Student: The target is a xylose isomerase-like TIM barrel domain-containing protein, with this sequence: MRMQLLVFSKMFQRLPLDEFGKLVAEMGFEGVDLTVRPGGYIPPQRVEEELPRAIEALKDRGLSVPMITTSITSVEDPYAEATFRTASECGVRYLKLGYWRYEGFGRLRTQIEKARKRLKEIQVLSRRYGVTAAIHIHSGMYLTAEPAIVAEILEGFDPDLVGAYIDPGHMVVEGGLAGWLMGLDVLSDKIRMVAVKDFAWFKEGGLWRAKVVPLGEGLVPWRRVFEILNRIGFEGPVSLHSEYEDLTLTELIEQTRRDLKYVKDILKTLG

The starting minibinder is: MKLTPDEVYEEFLALAKEAARAQSSGSPEAADDAAERVTDNFMEYVDDLITLGLLSPGDLTEEDFERVREEAREFLQ

Predicted starting complex, target first:
Amino acid sequence: MRMQLLVFSKMFQRLPLDEFGKLVAEMGFEGVDLTVRPGGYIPPQRVEEELPRAIEALKDRGLSVPMITTSITSVEDPYAEATFRTASECGVRYLKLGYWRYEGFGRLRTQIEKARKRLKEIQVLSRRYGVTAAIHIHSGMYLTAEPAIVAEILEGFDPDLVGAYIDPGHMVVEGGLAGWLMGLDVLSDKIRMVAVKDFAWFKEGGLWRAKVVPLGEGLVPWRRVFEILNRIGFEGPVSLHSEYEDLTLTELIEQTRRDLKYVKDILKTLG
Amino acid sequence: MKLTPDEVYEEFLALAKEAARAQSSGSPEAADDAAERVTDNFMEYVDDLITLGLLSPGDLTEEDFERVREEAREFLQ
């Protein structure tokens, strides 16, 4: 298995980068999915200066940075080219794009067309700098909530330039019983990055809410997901998203350790 | 330590204005596209704050998203 197990830096951003790196290296992660976006570890306006320093500091801890998480949705983003260029110069192979909000009934086809136009331009940056850009599947009022819509958006693009960053957790939130499986199927040749989290539905105050739960305690059949990824020959970043509500830092650390062990135990059985 | 909706709005709008000043003024279509991009980034920023426990779900409304879109459109023209 050529899957790199990464920690998504979002939930640890209150820690100084060096403390974060020390912590996740001790947990046994191979690398970091580093935030390069507003409110993240690396502000986009300082990417040329700060990203190389951050990557060097993490490498000193034995951690690679194969991917970064950005908010880029268009080449008109004033920091888009600098981010792609700096990522390339630092050996970052993968870049998660930002999101387009779903604007509601009647807007879908126009928004798909607009997203495709923006991706044509982004593909030029991907080719120029040798960095794979990818669309993350995210549940809620996101244009990219539904895997079949993502497949339509990506139709005709080179997946090595503009690919899919699948998230089976979000996929079960939107797709129920079969949606995660059909989503993997329709996107199978486009998958370049994988996000790992789990969800369950809860009724709180009369409303249904999806919440992140420990891996294996939610709706995602993670063993089956990894079996499929292995069968299709997926190689690339696997980013663990420790997006738990209401955990202290100590609880978050412990849960992240358990989630990493959960994934490692599954992967051992596949190989 | 929760943030109020006004604090979230002001922090993000300051970041959006800084980013907008880094690019040339364009046509009305370019300003509309930039305002849409700013609003999309705002959605992501708010969702991150909710996940981080810094903002409660539902503290910001559709009116807040429309306010972001309109203000971004105005200062980008």
């Amino acid at each position: 298995m050529r899957m790199q197990l990464l920690v998504f830096s979002k939930m640890f951003q209150r820690l100084p980068l060096d403390e974060f790196g020390k912590l996740v290296a001790e947990m046994g992660f191979e690398g970091v999915d580093l935030t390069v976006r507003p409110g993240g570890y690396i502000p986009p306006q300082r990417v040329e200066e700060e990203l190389p320093r951050a990557i060097e500091a993490l490498k000193d801890r034995g951690l690679s940075v194969p991917m970064i998480t950005t908010s880029i949705t268009s080449v008109e983003d004033p920091y888009a080219e600098a981010t792609f260029r700096t990522a390339s110069e630092c050996g970052v192979r993968y870049l998660k794009l930002g999101y387009w909000r779903y604007e509601g009934f009647g807007r879908l086809r126009t928004q798909i067309e607009k997203a495709r136009k923006r991706l044509k331009e982004i593909q030029v940056l991907s080719r120029r700098y040798g960095v794979t850009a990818a669309i993350h599947i995210h549940s809620g009022m996101y244009l990219t909530a539904e895997p079949a819509i993502v497949a339509e958006i990506l139709e005709g693009f080179d997946p090595d330039l503009v690919g899919a960053y699948i998230d089976p957790g979000h996929m079960v939130v939107e797709g129920g019983l079969a949606g995660w499986l059909m989503g993997l199927d329709v996107l199978s040749d486009k998958i370049r990055m994988v996000a790992v989290k789990d969800f369950a539905w809860f009724k709180e105050g009369g409303l249904w809410r999806a919440k992140v739960v420990p891996l294996g305690e939610g709706l995602v059949p993670w063993r089956r997901v990894f079996e499929i990824l292995n069968r299709i020959g997926f190689e690339g970043p696997v980013s663990l998203h420790s997006e738990y509500e209401d955990l202290t830092l100590t609880e978050l650390i412990e849960q992240t350790r358990r989630d990493l062990k959960y994934v490692k135990d599954i992967l051992k059985t596949l190989g | 330590m929760k943030l109020t909706p006004d604090e979230v709005y002001e922090e993000f709008l300051a970041l959006a204005k800084e980013a907008a000043r880094a690019q040339s003024s364009g046509s009305p279509e370019a300003a509309d596209d930039a305002a849409e991009r700013v609003t999309d980034n705002f959605m992501e920023y708010v969702d991150d704050l909710i996940t981080l426990g810094l903002l409660s779900p539902g503290d910001l409304t559709e009116e807040d998203f429309e306010r972001v879109r309109e203000e971004a459109r105005e200062f980008l023209q």

How does it sit on the target?

Tutor: Mainly through its second helix, where Asp33, Glu44 and Asp48 form salt bridges with target lysines and arginines. The first helix touches target Pro78, and the third reaches target Arg101 and Glu103. All structures and effects on binding here are computed predictions, not measurements.

Student: The first trial combines Thr39Glu and Asp48Trp in the second helix. Thr39 grazes target Arg101, while Asp48 forms salt bridges with target Lys10 and Arg37. Is the variant better, worse or the same?

Tutor: Far worse in the prediction, with no reliable pose, so the starting design stays. Replacing an acid between two positive groups with a bulky ring is a plausible cause, but Thr39Glu could contribute too.

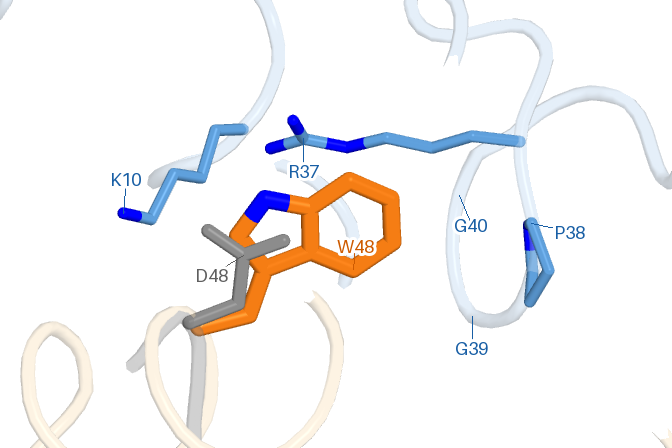
Asp48Trp is overlaid on the earlier pose near target Lys10, Arg37 and Pro38, with the old side chain gray, the new one orange and target residues blue. Only one of the repeated predictions is pictured each time, with dashes for its possible hydrogen bonds; the text counts only contacts that most of the models share.

Student: The binder's Arg37, in the second helix, rests against target Glu76 and Asp77. Is Arg37Gln an upgrade?

Tutor: No, it's a large predicted downgrade, and the binder's placement becomes uncertain. That acidic loop probably favors a long, positive side chain over neutral glutamine.

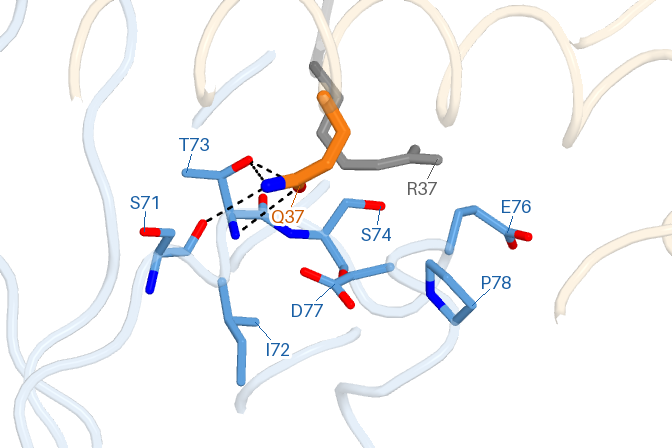
Arg37Gln is shown beside target Glu76, Asp77 and Pro78.

Student: One turn along, binder Asp40 lies against target Trp100 and hydrogen-bonds to the backbone of target Arg101. After Asp40Asn, does binding go down?

Tutor: Yes, predicted binding goes down. Asparagine keeps both interactions and also touches target Tyr99, so the contacts don't explain the loss. The negative charge itself may matter.

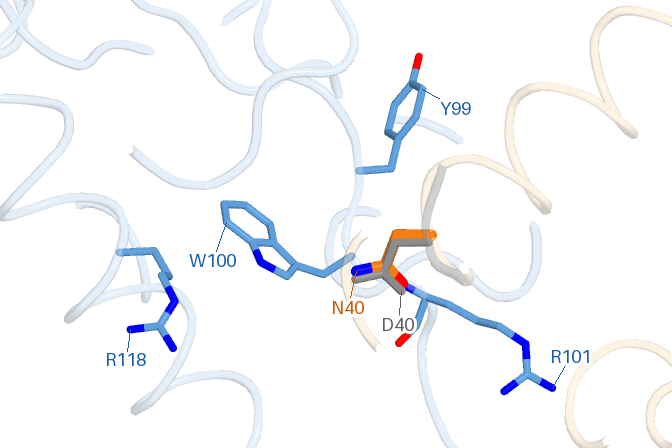
Asp40Asn is shown with target Tyr99, Trp100, Arg101 and Arg118.

Student: Met43, in the same helix, nestles against target Arg101 and Tyr142. Tell me what Met43Arg does to affinity.

Tutor: It lowers the predicted affinity and leaves no dependable pose. Methionine offers a flexible, uncharged surface, whereas arginine probably brings repulsion from target Arg101.

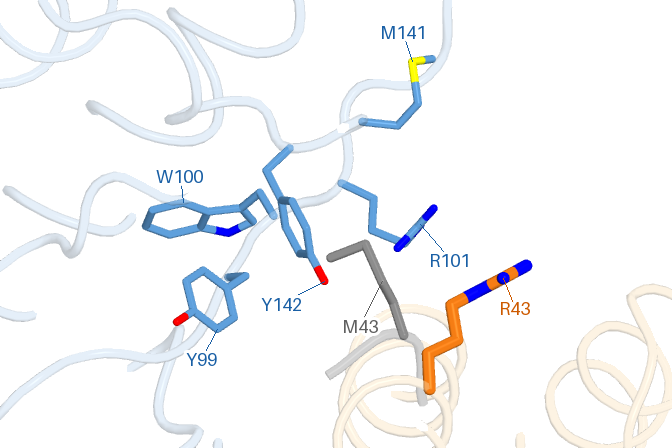
Met43Arg is shown near target Arg101, Met141 and Tyr142.

Student: Leu52, toward that helix's end, touches target Met11. Would ordering Leu52Phe give me a better binder?

Tutor: No, it's expected to be a much worse binder, and it cannot be placed with confidence. Both residues are hydrophobic, so the larger, rigid ring may simply fit poorly. The starting design remains the best design so far.

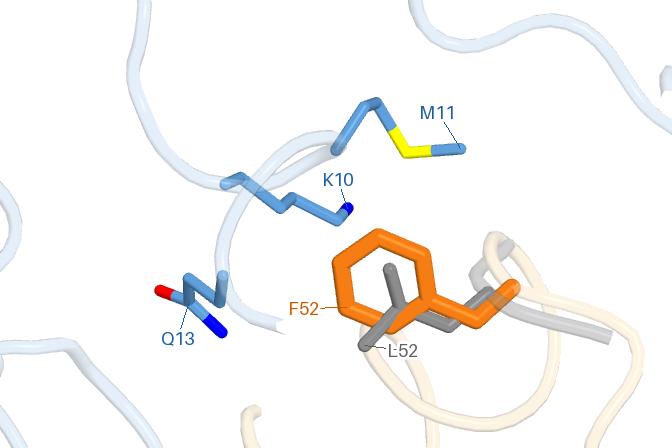
Leu52Phe is overlaid on the earlier pose beside target Lys10, Met11 and Gln13.

Student: Pro5, in the binder's first helix, has no consistent target contact. Is Pro5Leu better, worse or the same?

Tutor: Better, by prediction, and it is carried forward. Leucine has no consistent contact either, and binder Glu44 loses its packing against target Arg37, so the contacts don't account for the gain. An indirect effect through the first helix is possible.

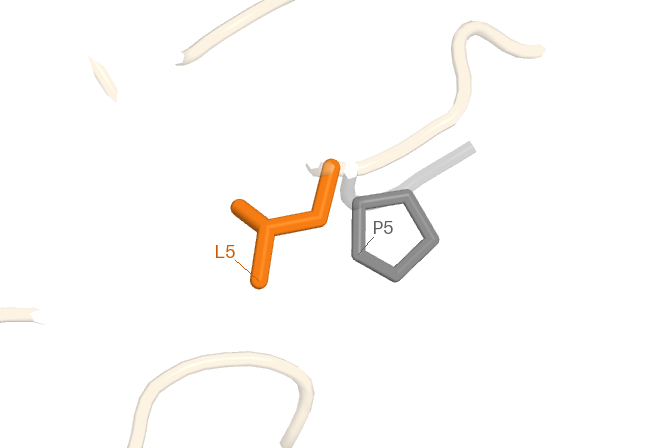
Pro5Leu is shown with no target residue close enough to draw.

Student: Binder Gln23, in a loop, now touches target Pro78, while Glu36 in the second helix sits near the like-charged target Glu103. Is Gln23Ile with Glu36His an upgrade?

Tutor: No, it's a steep computed downgrade, without a trustworthy pose. Any relief of charge repulsion is apparently outweighed, but neither change can be blamed individually.

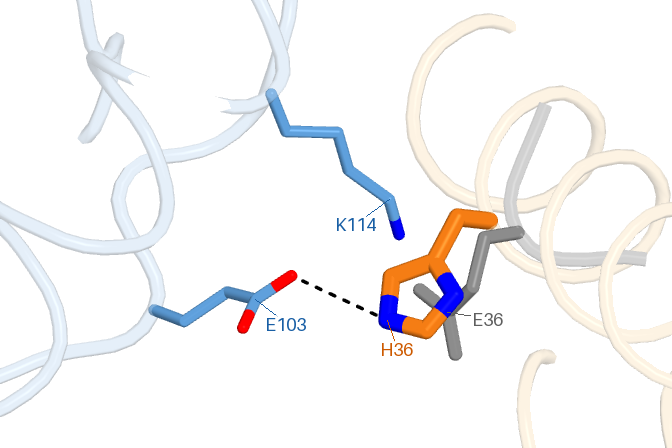
Glu36His is shown with target Glu103 and Lys114.

Student: Leu54, in the loop after the binder's second helix, makes no lasting target contact. Does binding fall after Leu54Glu?

Tutor: No, predicted binding rises instead, and this becomes the best design so far. Glu54 forms a salt bridge with target Arg14, a likely reason for the gain. Elsewhere, binder Glu18 picks up contact with target Gln45, and binder Arg37 with target Glu76.

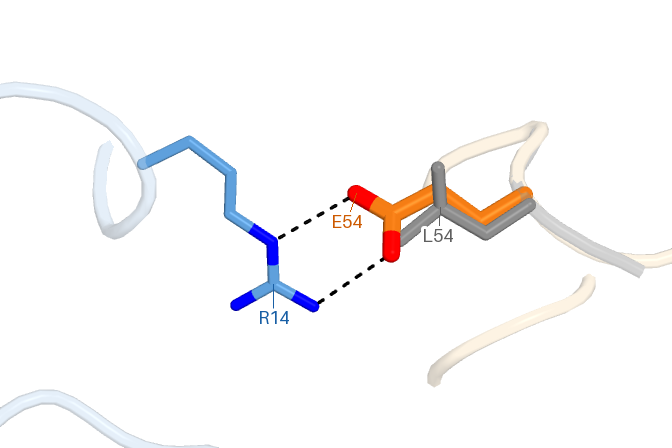
Leu54Glu is shown beside target Arg14.

Student: Binder Met43 leans on target Arg101 and Tyr142, and Glu62 in the third helix forms a salt bridge with that same arginine. What do Met43Tyr and Glu62Asn together do to affinity?

Tutor: They lower the modelled affinity, so neither is kept. Tyr43 retains both neighbors and adds target Met141, but Asn62 makes no regular contact, and binder Phe65 loses its contact with target Arg101. A looser hold on that arginine may be the cost, though the trial doesn't separate the changes.

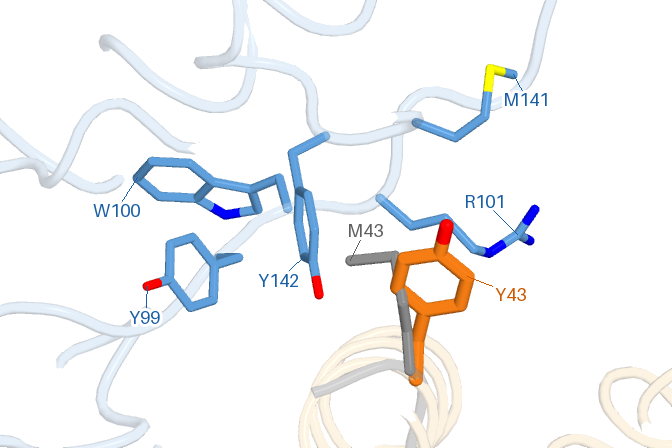
Met43Tyr is shown among target Arg101, Met141 and Tyr142.

Student: Asn41, in the binder's second helix, only brushes target Ser71, while binder Glu54 pairs with target Arg14. Would Asn41Ala with Glu54Leu give me a better binder?

Tutor: No, a far worse one is predicted. Neither new residue keeps a target contact, and binder Glu18, Ala19 and Arg37 lose their packing against target Gln45, Tyr79 and Asp77, respectively. Undoing the helpful Leu54Glu probably explains part of this, and trimming Asn41 may add to it.

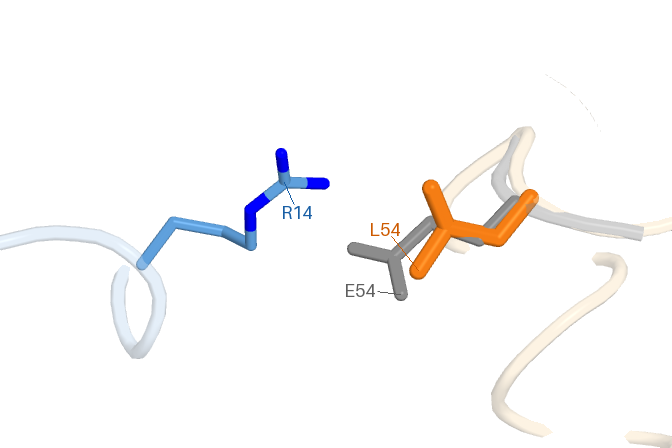
Glu54Leu is shown near target Arg14.

Student: So the binder still has Asn41 skimming target Ser71, and Phe65 in its third helix against target Arg101. Is Asn41Gln with Phe65Leu better, worse or the same?

Tutor: Worse, as computed. Gln41 hydrogen-bonds to target Asp77 and the backbone of target Ser71, but Leu65 loses touch with the target, and contacts shift elsewhere, mostly along the first helix. Losing an aromatic ring against arginine might outweigh the new bonds, although either change could be responsible.

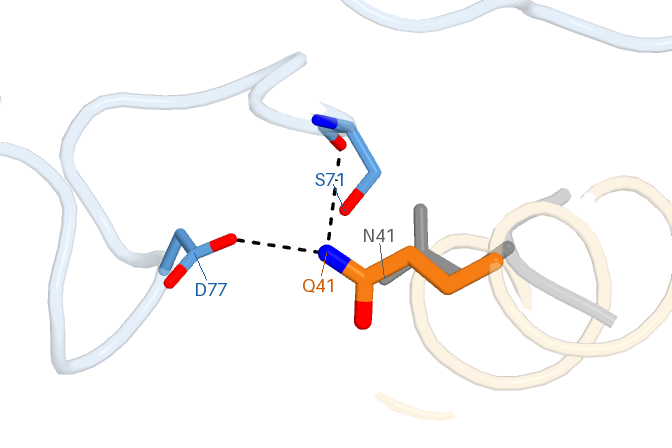
Asn41Gln is shown with target Ser71 and Asp77.

Student: Thr51, in the second helix, tucks against target Lys10, Met11 and Glu243. Is Thr51Gln an upgrade over the best design so far?

Tutor: No, it's a large predicted downgrade. Glutamine hydrogen-bonds to target Lys10 and still touches Glu243, but no longer packs against Lys10 or Met11. Binder Leu52 also loses target Lys10, and binder Ala22 loses target Tyr79. This spot seems to prefer a compact side chain.

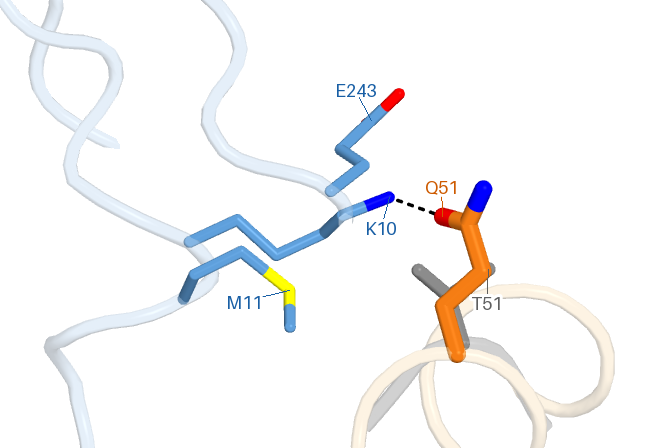
Thr51Gln is shown among target Lys10, Met11 and Glu243.

Student: In the binder's first helix, Tyr9 has no stable target contact and Ala22 touches target Tyr79. Does binding drop with Tyr9Arg and Ala22Met?

Tutor: No, it's predicted to go up, and both changes are kept. Met22 reaches target Pro78 as well as Tyr79, while Arg9 makes no stable contact and binder Glu18 loses target Gln45. Fuller hydrophobic packing against those two rings is a reasonable explanation, but Tyr9Arg may help indirectly.

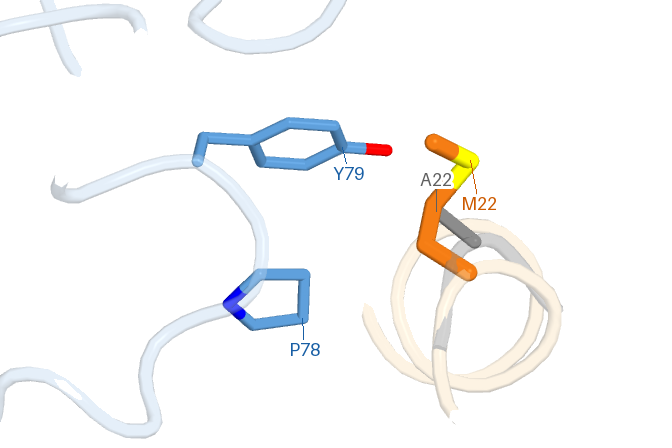
Ala22Met is shown beside target Pro78 and Tyr79.

Student: Binder Thr39 lightly touches target Arg101, and binder Glu62 forms a salt bridge with that arginine. Tell me what Thr39Ile with Glu62Arg does to affinity.

Tutor: The pair sharply lowers the predicted affinity, and no convincing pose emerges. Reversing the charge at position 62 probably turns attraction into repulsion, though the part played by Thr39Ile is unknown.

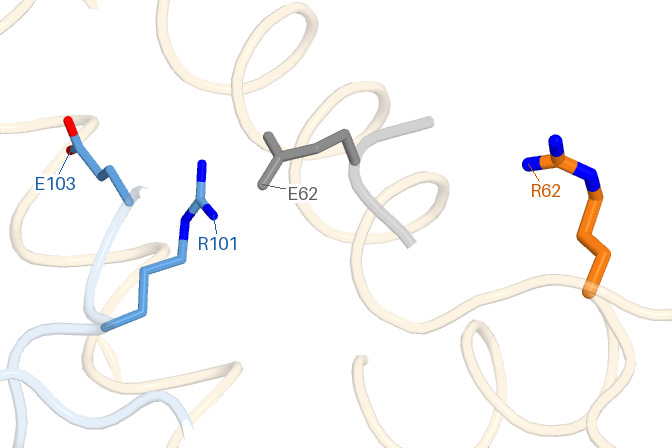
Glu62Arg is overlaid on the earlier pose near target Arg101 and Glu103.

Student: Where does that leave the design?

Tutor: The overall best carries Pro5Leu, Tyr9Arg, Ala22Met and Leu54Glu. It is predicted to bind far better than the start, with a confidently modelled interface. Its sequence is: MKLTLDEVREEFLALAKEAARMQSSGSPEAADDAAERVTDNFMEYVDDLITLGELSPGDLTEEDFERVREEAREFLQ

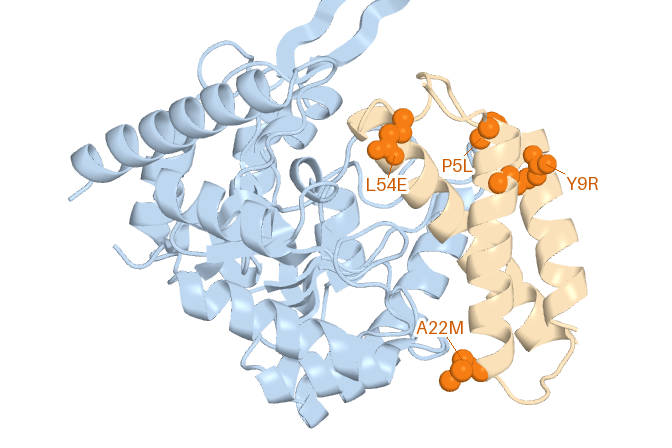
The final complex shows the target in pale blue and the binder in pale orange, with side chains that differ from the start as orange spheres.

Student: What does this target want from a binder?

Tutor: The predictions favor acids facing its positive residues: binder Asp33 at target Lys114 and Arg118, Glu44 at target Arg37 and Lys96, Asp48 at target Lys10 and Arg37, Glu54 at target Arg14, and Glu62 at target Arg101. Of these, only Glu54 is isolated by a single change. They also prefer aspartate to asparagine at binder position 40, and arginine to glutamine at binder position 37, beside the target's acidic loop.

Around those charges, they favor uncharged side chains of fitting size: compact Thr51 and aliphatic Leu52 against target Lys10 and Met11, and Met43 against target Arg101 and Tyr142. With less certainty, they support Phe65 against target Arg101 and Met22 across target Pro78 and Tyr79.

They argue against adding positive charge near target Arg101, giving up salt bridges, or enlarging binder positions 51 and 52, even when a longer side chain offers a new hydrogen bond.